Side-chain replacements in a minibinder against a DUF3237 protein

A phenylalanine on a target strand lies against both interface helices of the starting binder, with arginines and aliphatic side chains nearby. The target is a DUF3237 domain-containing protein from Clavicipitaceae, possibly one domain of it, and the binder has 79 residues. Every structure here is modeled, and every binding outcome is a prediction rather than a measurement.

Target sequence: MPALEFDFRIAVALNPEPSRVESKIQKEIATVAAGQWSGSFGNGRVLAGGYDLGQARGFRPIRIVEGAFVLQTSDQPAAILEMRTRGSLSGPCDILDSLLGPGQSKDIDARQYGFRMFATVKTPDKRYAEIVNCGLWVASGMWSGEELIIDAYRVA

Starting binder: SSMVEKLVKAYVVFIGWIDPEDFPDVADELLEIFKEKLPDKEDREAFLEMLKEEMKDNPEKKEEFEEFIKVIEEYIKEQ

Structure prediction before any mutation:
Amino acid sequence: MPALEFDFRIAVALNPEPSRVESKIQKEIATVAAGQWSGSFGNGRVLAGGYDLGQARGFRPIRIVEGAFVLQTSDQPAAILEMRTRGSLSGPCDILDSLLGPGQSKDIDARQYGFRMFATVKTPDKRYAEIVNCGLWVASGMWSGEELIIDAYRVA
Amino acid sequence: SSMVEKLVKAYVVFIGWIDPEDFPDVADELLEIFKEKLPDKEDREAFLEMLKEEMKDNPEKKEEFEEFIKVIEEYIKEQ
């Protein structure tokens, strides 16, 4: 197993009422209300307007996940970075339903599920583009209280 | 190339994180990163060779590697 270099974290609050997207395929979208991020290339806020999405695959104990998060840097002028994630959330179906459903009952021990993703970051801002645009991260997620925490480890 | 090596490292990490029985459910989503980062056939074939070498260095994960390798081989073959 190659060594992982931790690079950045986002911590986001999701709006509590996920929306259904398609009637034939169970998809739940939770939109971002607010958040913050920090790491090797900066820090700042996670803006409203992004999302975290889960899609069921039949009765299997897995959900296909993807996300889009808008990161604003704390410098002046601020930069906008787009973080995209895709991967899986695995665990017992009742746990997955609780994690992706409405409400604030996110006291599920992170050891009861696996939340694993690839992540990319893109920006037109020249101060950051050389740092992030060609990068690739692997990431793990967990809920801590009402926040979704995603830790990203740079591999490219 | 540098991107091939980096992507192999990323997939080795992911194989260690995910149960290979779950991989078929996510394969199409994970293949999009592979296609995006490795558009050249030569790079895709180099990726496969390097991943097979990583399998030899991780014998305890052989089944996990073989399932992923099979998915990638079928994609490359159909191209």
């Amino acid at each position: 197993m190659p060594a992982l270099e931790f690079d950045f974290r986002i911590a986001v609050a999701l709006n509590p009422e996920p929306s259904r997207v398609e009637s034939k395929i169970q998809k739940e979208i939770a939109t971002v209300a607010a958040g913050q991020w920090s790491g090797s290339f900066g820090n700042g806020r996670v803006l409203a307007g992004g999302y975290d999405l889960g899609q069921a695959r039949g009765f299997r104990p897995i959900r296909i996940v993807e996300g889009a998060f808008v990161l604003q840097t704390s410098d002046q002028p601020a930069a906008i970075l787009e973080m995209r994630t895709r991967g899986s959330l695995s665990g017992p179906c009742d746990i997955l339903d609780s994690l992706l459903g409405p409400g604030q009952s996110k006291d599920i021990d992170a050891r009861q599920y696996g939340f694993r993703m690839f992540a990319t970051v893109k920006t037109p801002d020249k101060r950051y583009a050389e740092i992030v645009n060609c990068g690739l991260w692997v990431a793990s997620g967990m809920w801590s209280g009402e926040e979704l925490i995603i830790d990203a480890y740079r591999v490219a | 190339s540098s991107m091939v090596e980096k992507l192999v490292k990323a997939y080795v990490v992911f194989i260690g994180w995910i149960d290979p029985e779950d991989f078929p459910d996510v394969a199409d989503e994970l293949l999009e990163i592979f296609k995006e980062k490795l558009p050249d056939k030569e790079d895709r074939e180099a990726f496969l060779e390097m991943l097979k070498e990583e399998m030899k260095d991780n014998p305890e994960k052989k089944e996990e590697f073989e399932e992923f390798i099979k998915v990638i081989e079928e994609y490359i073959k159909e191209q």

That phenylalanine is target F118. Replacements are always in the binder, and each mutant is built on and compared with the current lead, initially the starting design.

E21->R changes a helix 2 residue that makes a backbone hydrogen bond with target R60. Predicted affinity stays level, and the lead is unchanged. R21 only grazes R60, while binder E36 gains a salt bridge to target K122, so the glutamate seems dispensable.

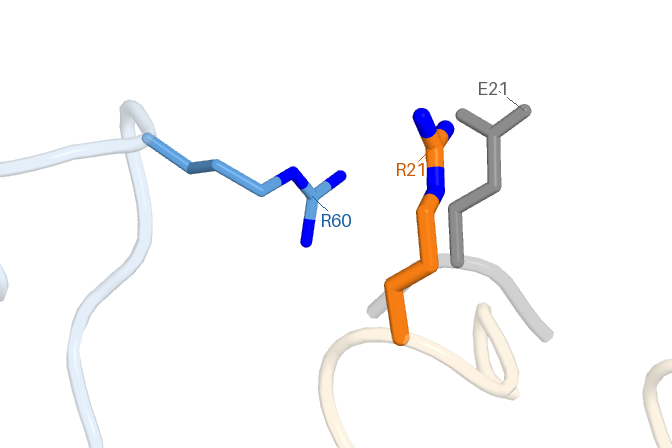
E21->R beside target R60, with the old side chain gray, the new one orange and target residues blue. These views use one predicted model apiece and draw its polar contacts as dashes; the description keeps to bonds found in a majority of the models.

L30->M replaces a helix 2 leucine resting against target F118. The mutant likely ranks above the current lead as a binder, and takes its place. M30 has no consistent target contact, but binder E29 and I33 now meet target R86, while binder A10 leaves target V155. The flexible methionine may let helix 2 settle differently.

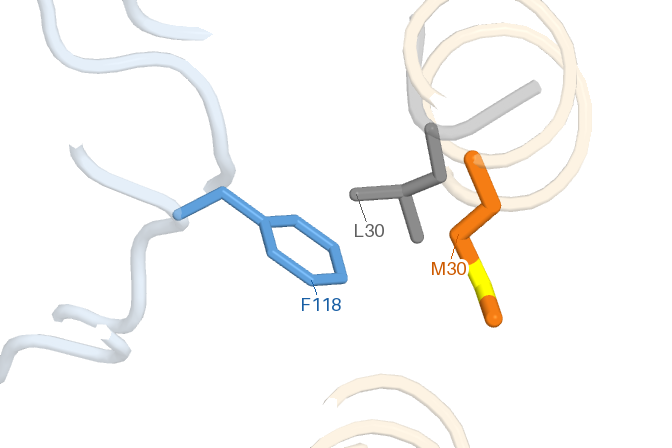
L30->M with target F118.

K6->V replaces a helix 1 lysine that brushes target C134, L136, V155 and A156. The predicted result is a large loss in binding, and the mutant is dropped. No reliable complex emerges. Valine may lack the reach for these loops, and it favors helices less than lysine does.

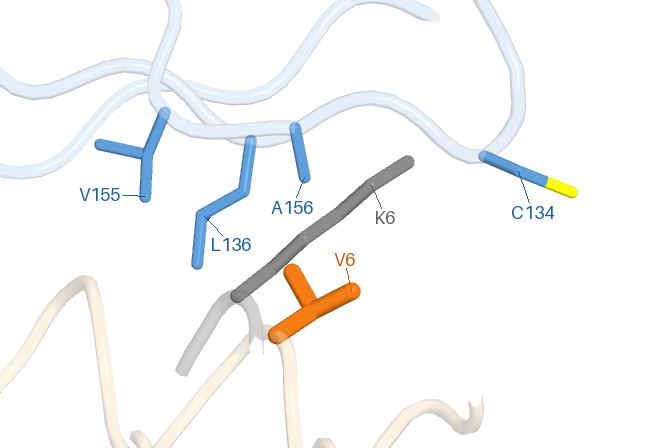
K6->V with target C134, L136, V155 and A156.

E29->R reverses a helix 2 charge that lies against target I64 and forms a salt bridge with target R86. Binding is expected to go down sharply, so E29 stays. The binder cannot be placed with confidence, plausibly because the two arginines repel.

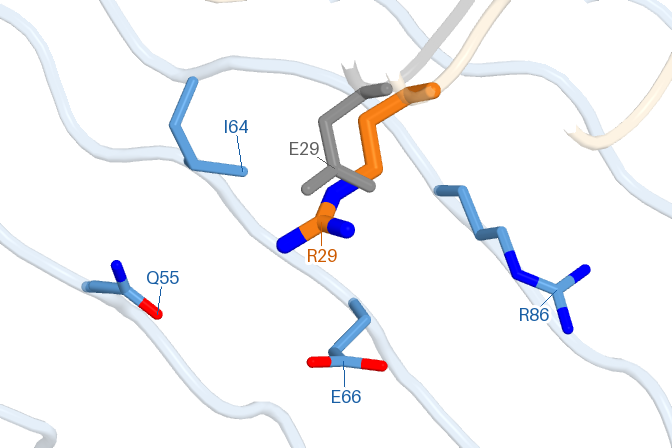
E29->R with target Q55, I64, E66 and R86.

F14->S removes a helix 1 ring that covers target R116, M117 and F118. The modeled outcome is a decline in binding, and the lead holds. The pose becomes uncertain, probably because serine leaves much of this strand surface uncovered.

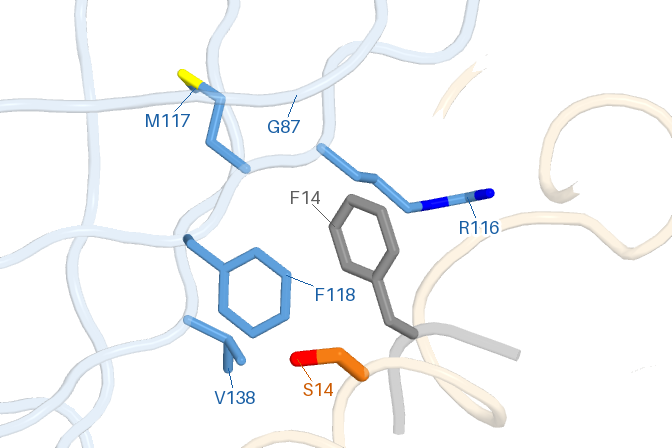
F14->S with target G87, R116, M117, F118 and V138.

M3->I alters an early helix 1 residue that only skims target C134. The mutant is predicted to grip less firmly and is set aside. I3 has no lasting contact. Binder A10 regains target V155, but binder K9 loses target P2, V155 and its hydrogen bond to the A156 backbone, suggesting that the branched side chain shifts the helix.

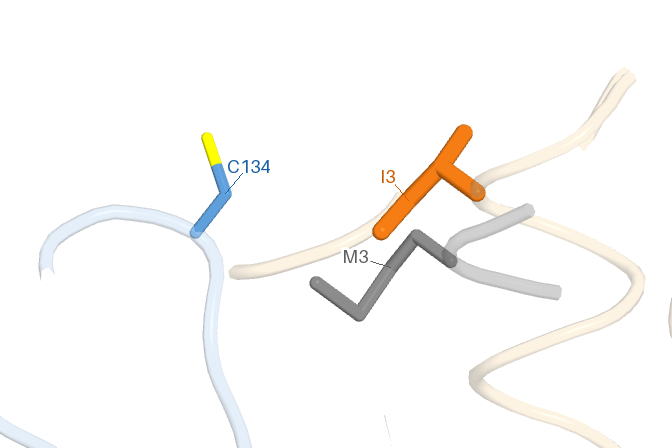
M3->I with target C134.

I33->V trims a methyl group from a helix 2 residue touching target R86 and F118. Predicted affinity rises greatly, making this the current lead. V33 keeps both partners, while binder L7 reaches target L136 and binder M30 reaches target F118. The smaller side chain may let both helices sit closer.

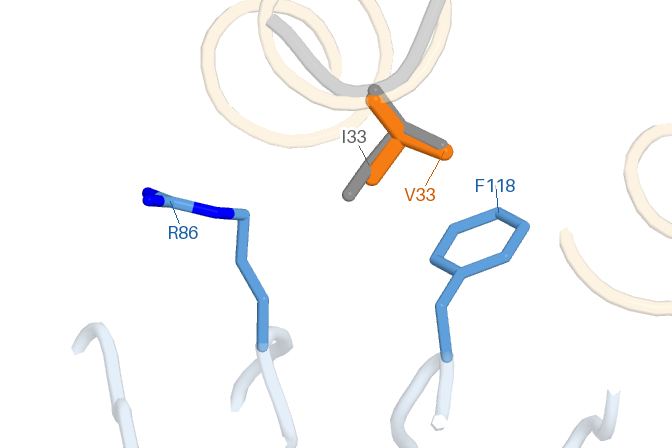
I33->V with target R86 and F118.

A10->E + F14->Y + D25->E changes both helices. Binder A10 touches target F118, binder F14 covers target R116 through F118, and binder D25 meets target R57 and I62 and pairs with R60. The mutant likely ranks far below the lead and is dropped. Its pose is unreliable. A glutamate against the target's ring could be costly, but the three effects cannot be separated.

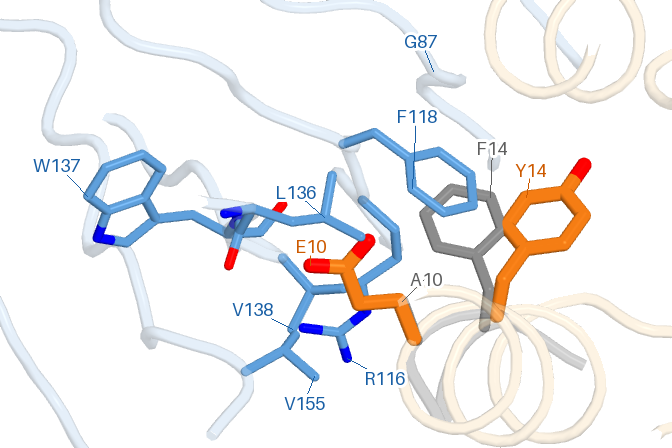
F14->Y and A10->E laid onto the earlier design's pose, with target residues including R116, F118 and L136.

F14->Y alone adds a hydroxyl to the ring covering target R116, M117 and F118. The predicted result is a large loss in binding, so F14 stays. Y14 keeps those contacts and hydrogen bonds to the target R116 backbone. However, binder D22 loses its salt bridge to target R60, and binder M30 and K9 leave target F118 and V155, respectively. Despite small gains elsewhere, accommodating the hydroxyl in this design may displace the binder.

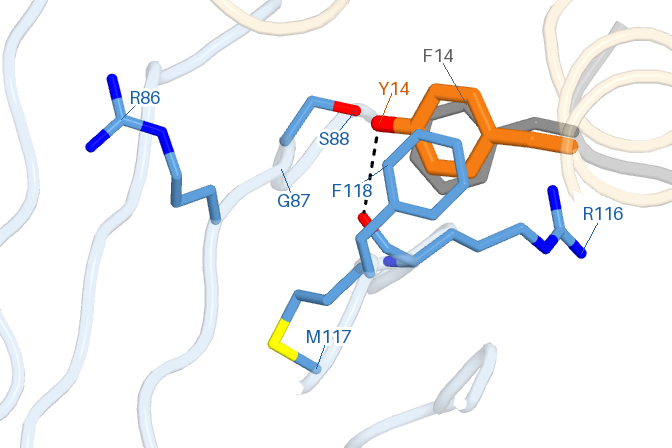
F14->Y with target R86, G87, S88, R116, M117 and F118.

L7->V + F14->W + W17->E alters three helix 1 residues, which touch target L136, target R116 through F118, and target R116, V138 and A139, respectively. Binding is expected to go down steeply, and the lead is unchanged. No dependable pose results. Lost nonpolar surface at binder positions 7 and 17, or crowding at 14, could be responsible.

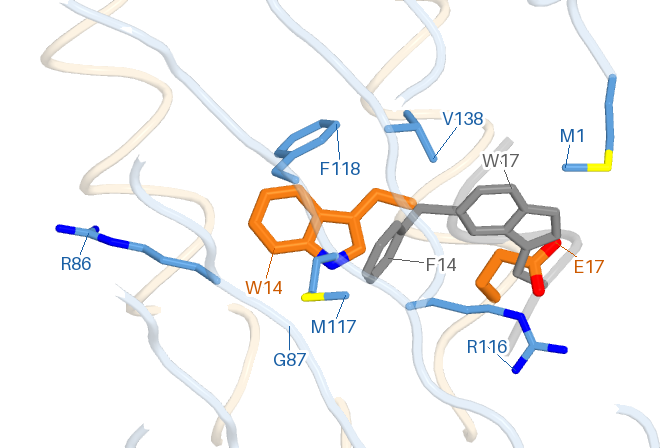
F14->W and W17->E with target residues including R116, F118 and V138.

F14->Y + E29->M + K37->L changes the ring over target R116 through F118, the glutamate against target I64 and R86, and a helix 2 lysine near the like-charged target K122. The modeled outcome is a large improvement in binding, and all three enter the current lead. Y14 now hydrogen bonds to target S88 while covering R116 and F118. M29 spans target I64, R86, G87 and F118, and L37 meets target T120 and L136. Binder E36 takes over the salt bridge to target R86, and binder M3 reaches target L136.

Since tyrosine alone fares badly, the gain depends on one or both helix 2 replacements. They plausibly add nonpolar contact and relieve repulsion, but their shares are unknown.

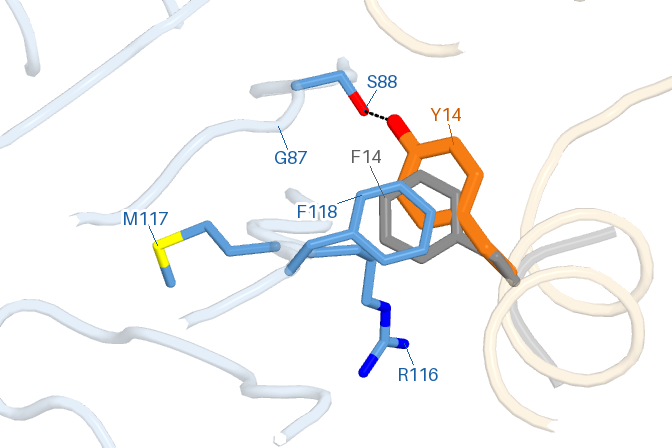
F14->Y with target G87, S88, R116, M117 and F118.

Y11->D + W17->D + V33->Y replaces residues touching target F118, target R116 and V138, and target R86, respectively. The mutant is predicted to grip far less firmly and is discarded. Its placement is uncertain. Trading two rings for charges may be harmful, as may extra bulk at binder position 33, but none is isolated.

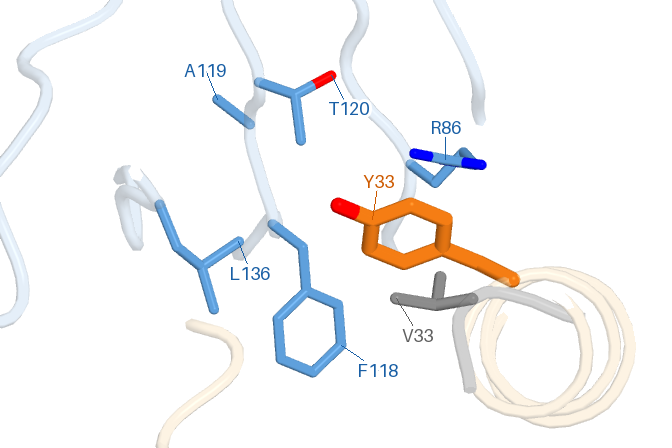
V33->Y laid onto the earlier design's pose, with target R86, F118, A119, T120 and L136.

V13->N replaces a helix 1 valine nestled against target P2 and L4. Predicted affinity falls, so V13 stays. N13 keeps only a faint contact with target L4, although binder Y14 gains a hydrogen bond to the target S88 backbone. A polar amide probably suits this nonpolar patch poorly.

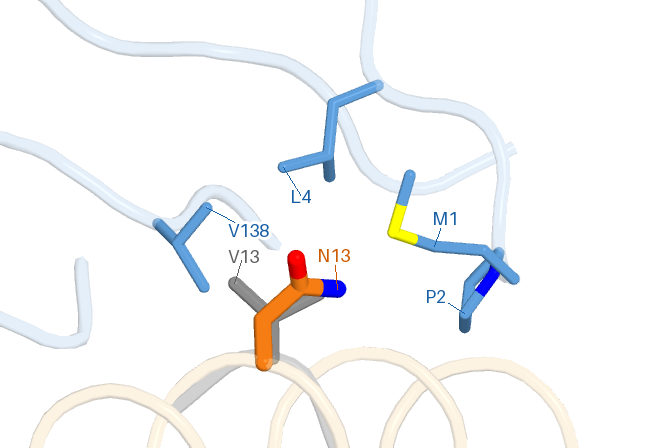
V13->N with target M1, P2, L4 and V138.

Y11->S removes a helix 1 ring lying against target F118. The mutant likely ranks alongside the lead as a binder and is not adopted. S11 scarcely reaches F118, but binder L7 now contacts it and may compensate.

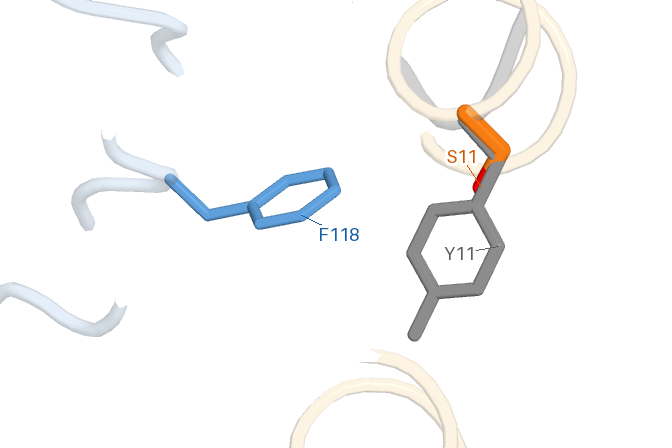
Y11->S with target F118.

K6->R + D22->N + M29->L makes three conservative changes. Binder K6 touches target L136 and hydrogen bonds to the C134 backbone, binder D22 pairs with target R60 and touches I62, and binder M29 spans target I64, R86, G87 and F118. The predicted result is parity in binding, and the lead stands. R6 keeps the hydrogen bond and moves toward target V155 and A156. N22 hydrogen bonds to target R60, and L29 retains only target R86 and G87. Each seems to preserve part of its role, though opposing effects could cancel.

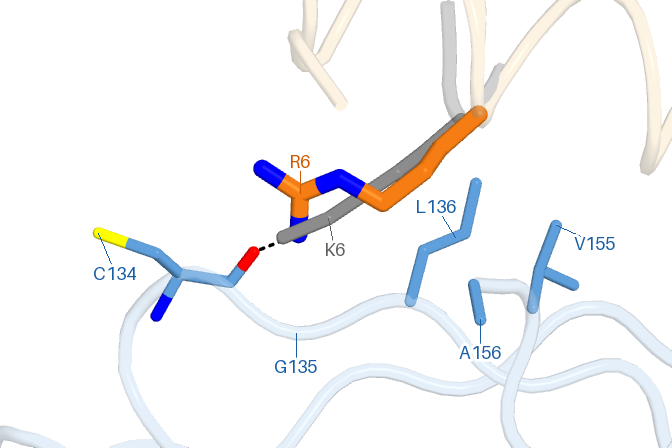
K6->R with target C134, G135, L136, V155 and A156.

Y11->F removes just the hydroxyl from the ring beside target F118. Binding is expected to stay flat, and Y11 is retained. F11 keeps the contact. Together with the serine result, this suggests a tolerant position.

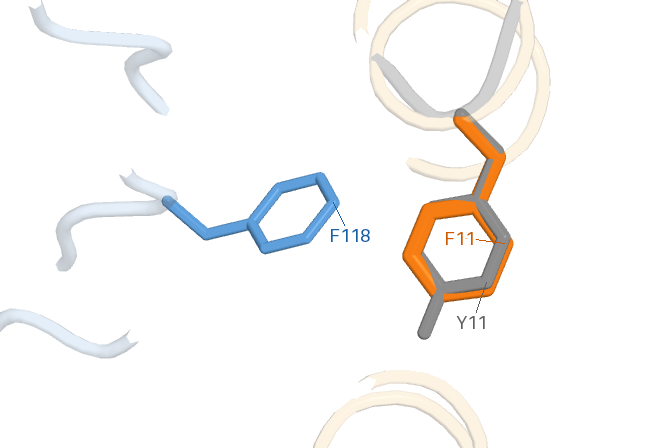
Y11->F with target F118.

M29->W enlarges the side chain spanning target I64, R86, G87 and F118. The modeled outcome is a steep decline in binding, so M29 stays. W29 keeps the same partners, and binder V33 regains target F118, while binder A10 loses target L136. These contacts do not explain so large a drop, though the rigid indole may fit poorly.

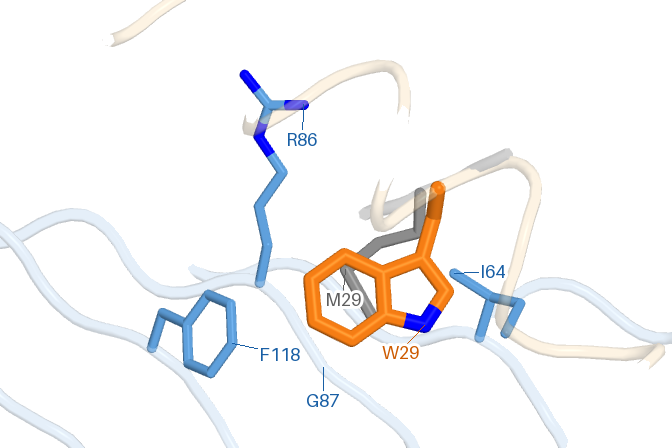
M29->W with target I64, R86, G87 and F118.

Y14->D replaces the ring that hydrogen bonds to target S88 and covers target R116 and F118. The mutant is predicted to grip far less firmly and is dropped. No trustworthy pose remains. Like serine, aspartate probably leaves the strand surface bare, and it brings a charge near the target's ring.

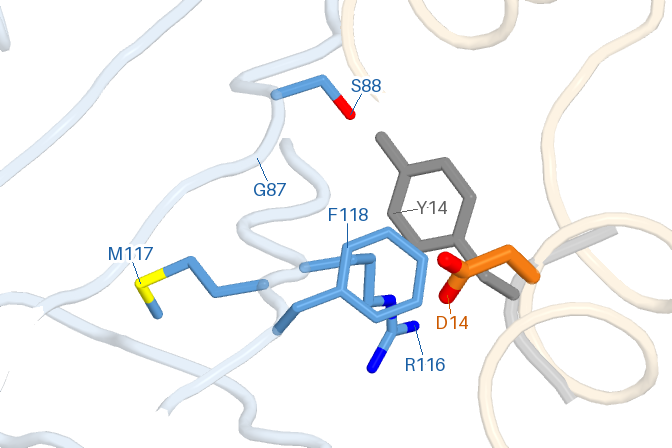
Y14->D laid onto the earlier design's pose, with target G87, S88, R116, M117 and F118.

The best design overall carries F14->Y + E29->M + L30->M + I33->V + K37->L. Its modeled interface is confident, and its predicted binding is far better than the starting design's.

Final binder: SSMVEKLVKAYVVYIGWIDPEDFPDVADMMLEVFKELLPDKEDREAFLEMLKEEMKDNPEKKEEFEEFIKVIEEYIKEQ

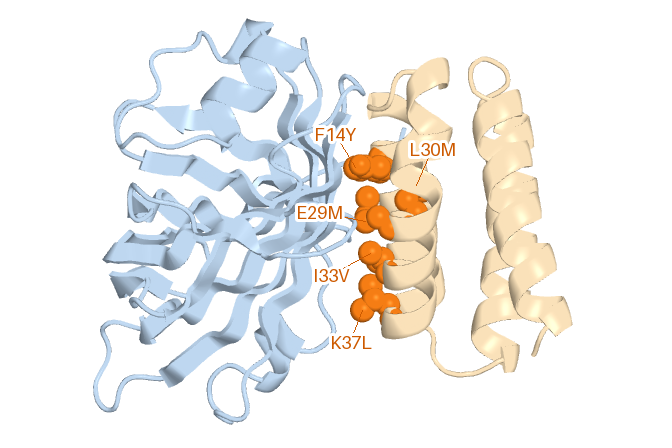
The final complex, with the target pale blue, the binder pale orange and side chains that differ from the start as orange spheres.

The predictions favor nonpolar coverage of target F118 and its surroundings. Binder position 14 wants a ring, either phenylalanine or, alongside M29 and L37, tyrosine. Position 29 suits a flexible nonpolar chain across target I64, R86 and G87, and leucine at 37 meets target T120 and L136. Valine is favored over isoleucine at 33, methionine over leucine at 30, and a nonpolar residue at 13 against target P2 and L4.

Toward the edges, the predictions favor methionine at binder position 3 and a long basic side chain at 6, reaching the target C134 backbone. Binder D22, D25 and E36 pair with target R60 and R86, although none is tested alone. Binder A10 and W17 are replaced only in losing combinations, so keeping them is prudent, while positions 11 and 21 appear tolerant. The replacements to avoid are small polar residues at 14, arginine or tryptophan at 29, asparagine at 13, and the branched valine at 6 or isoleucine at 3.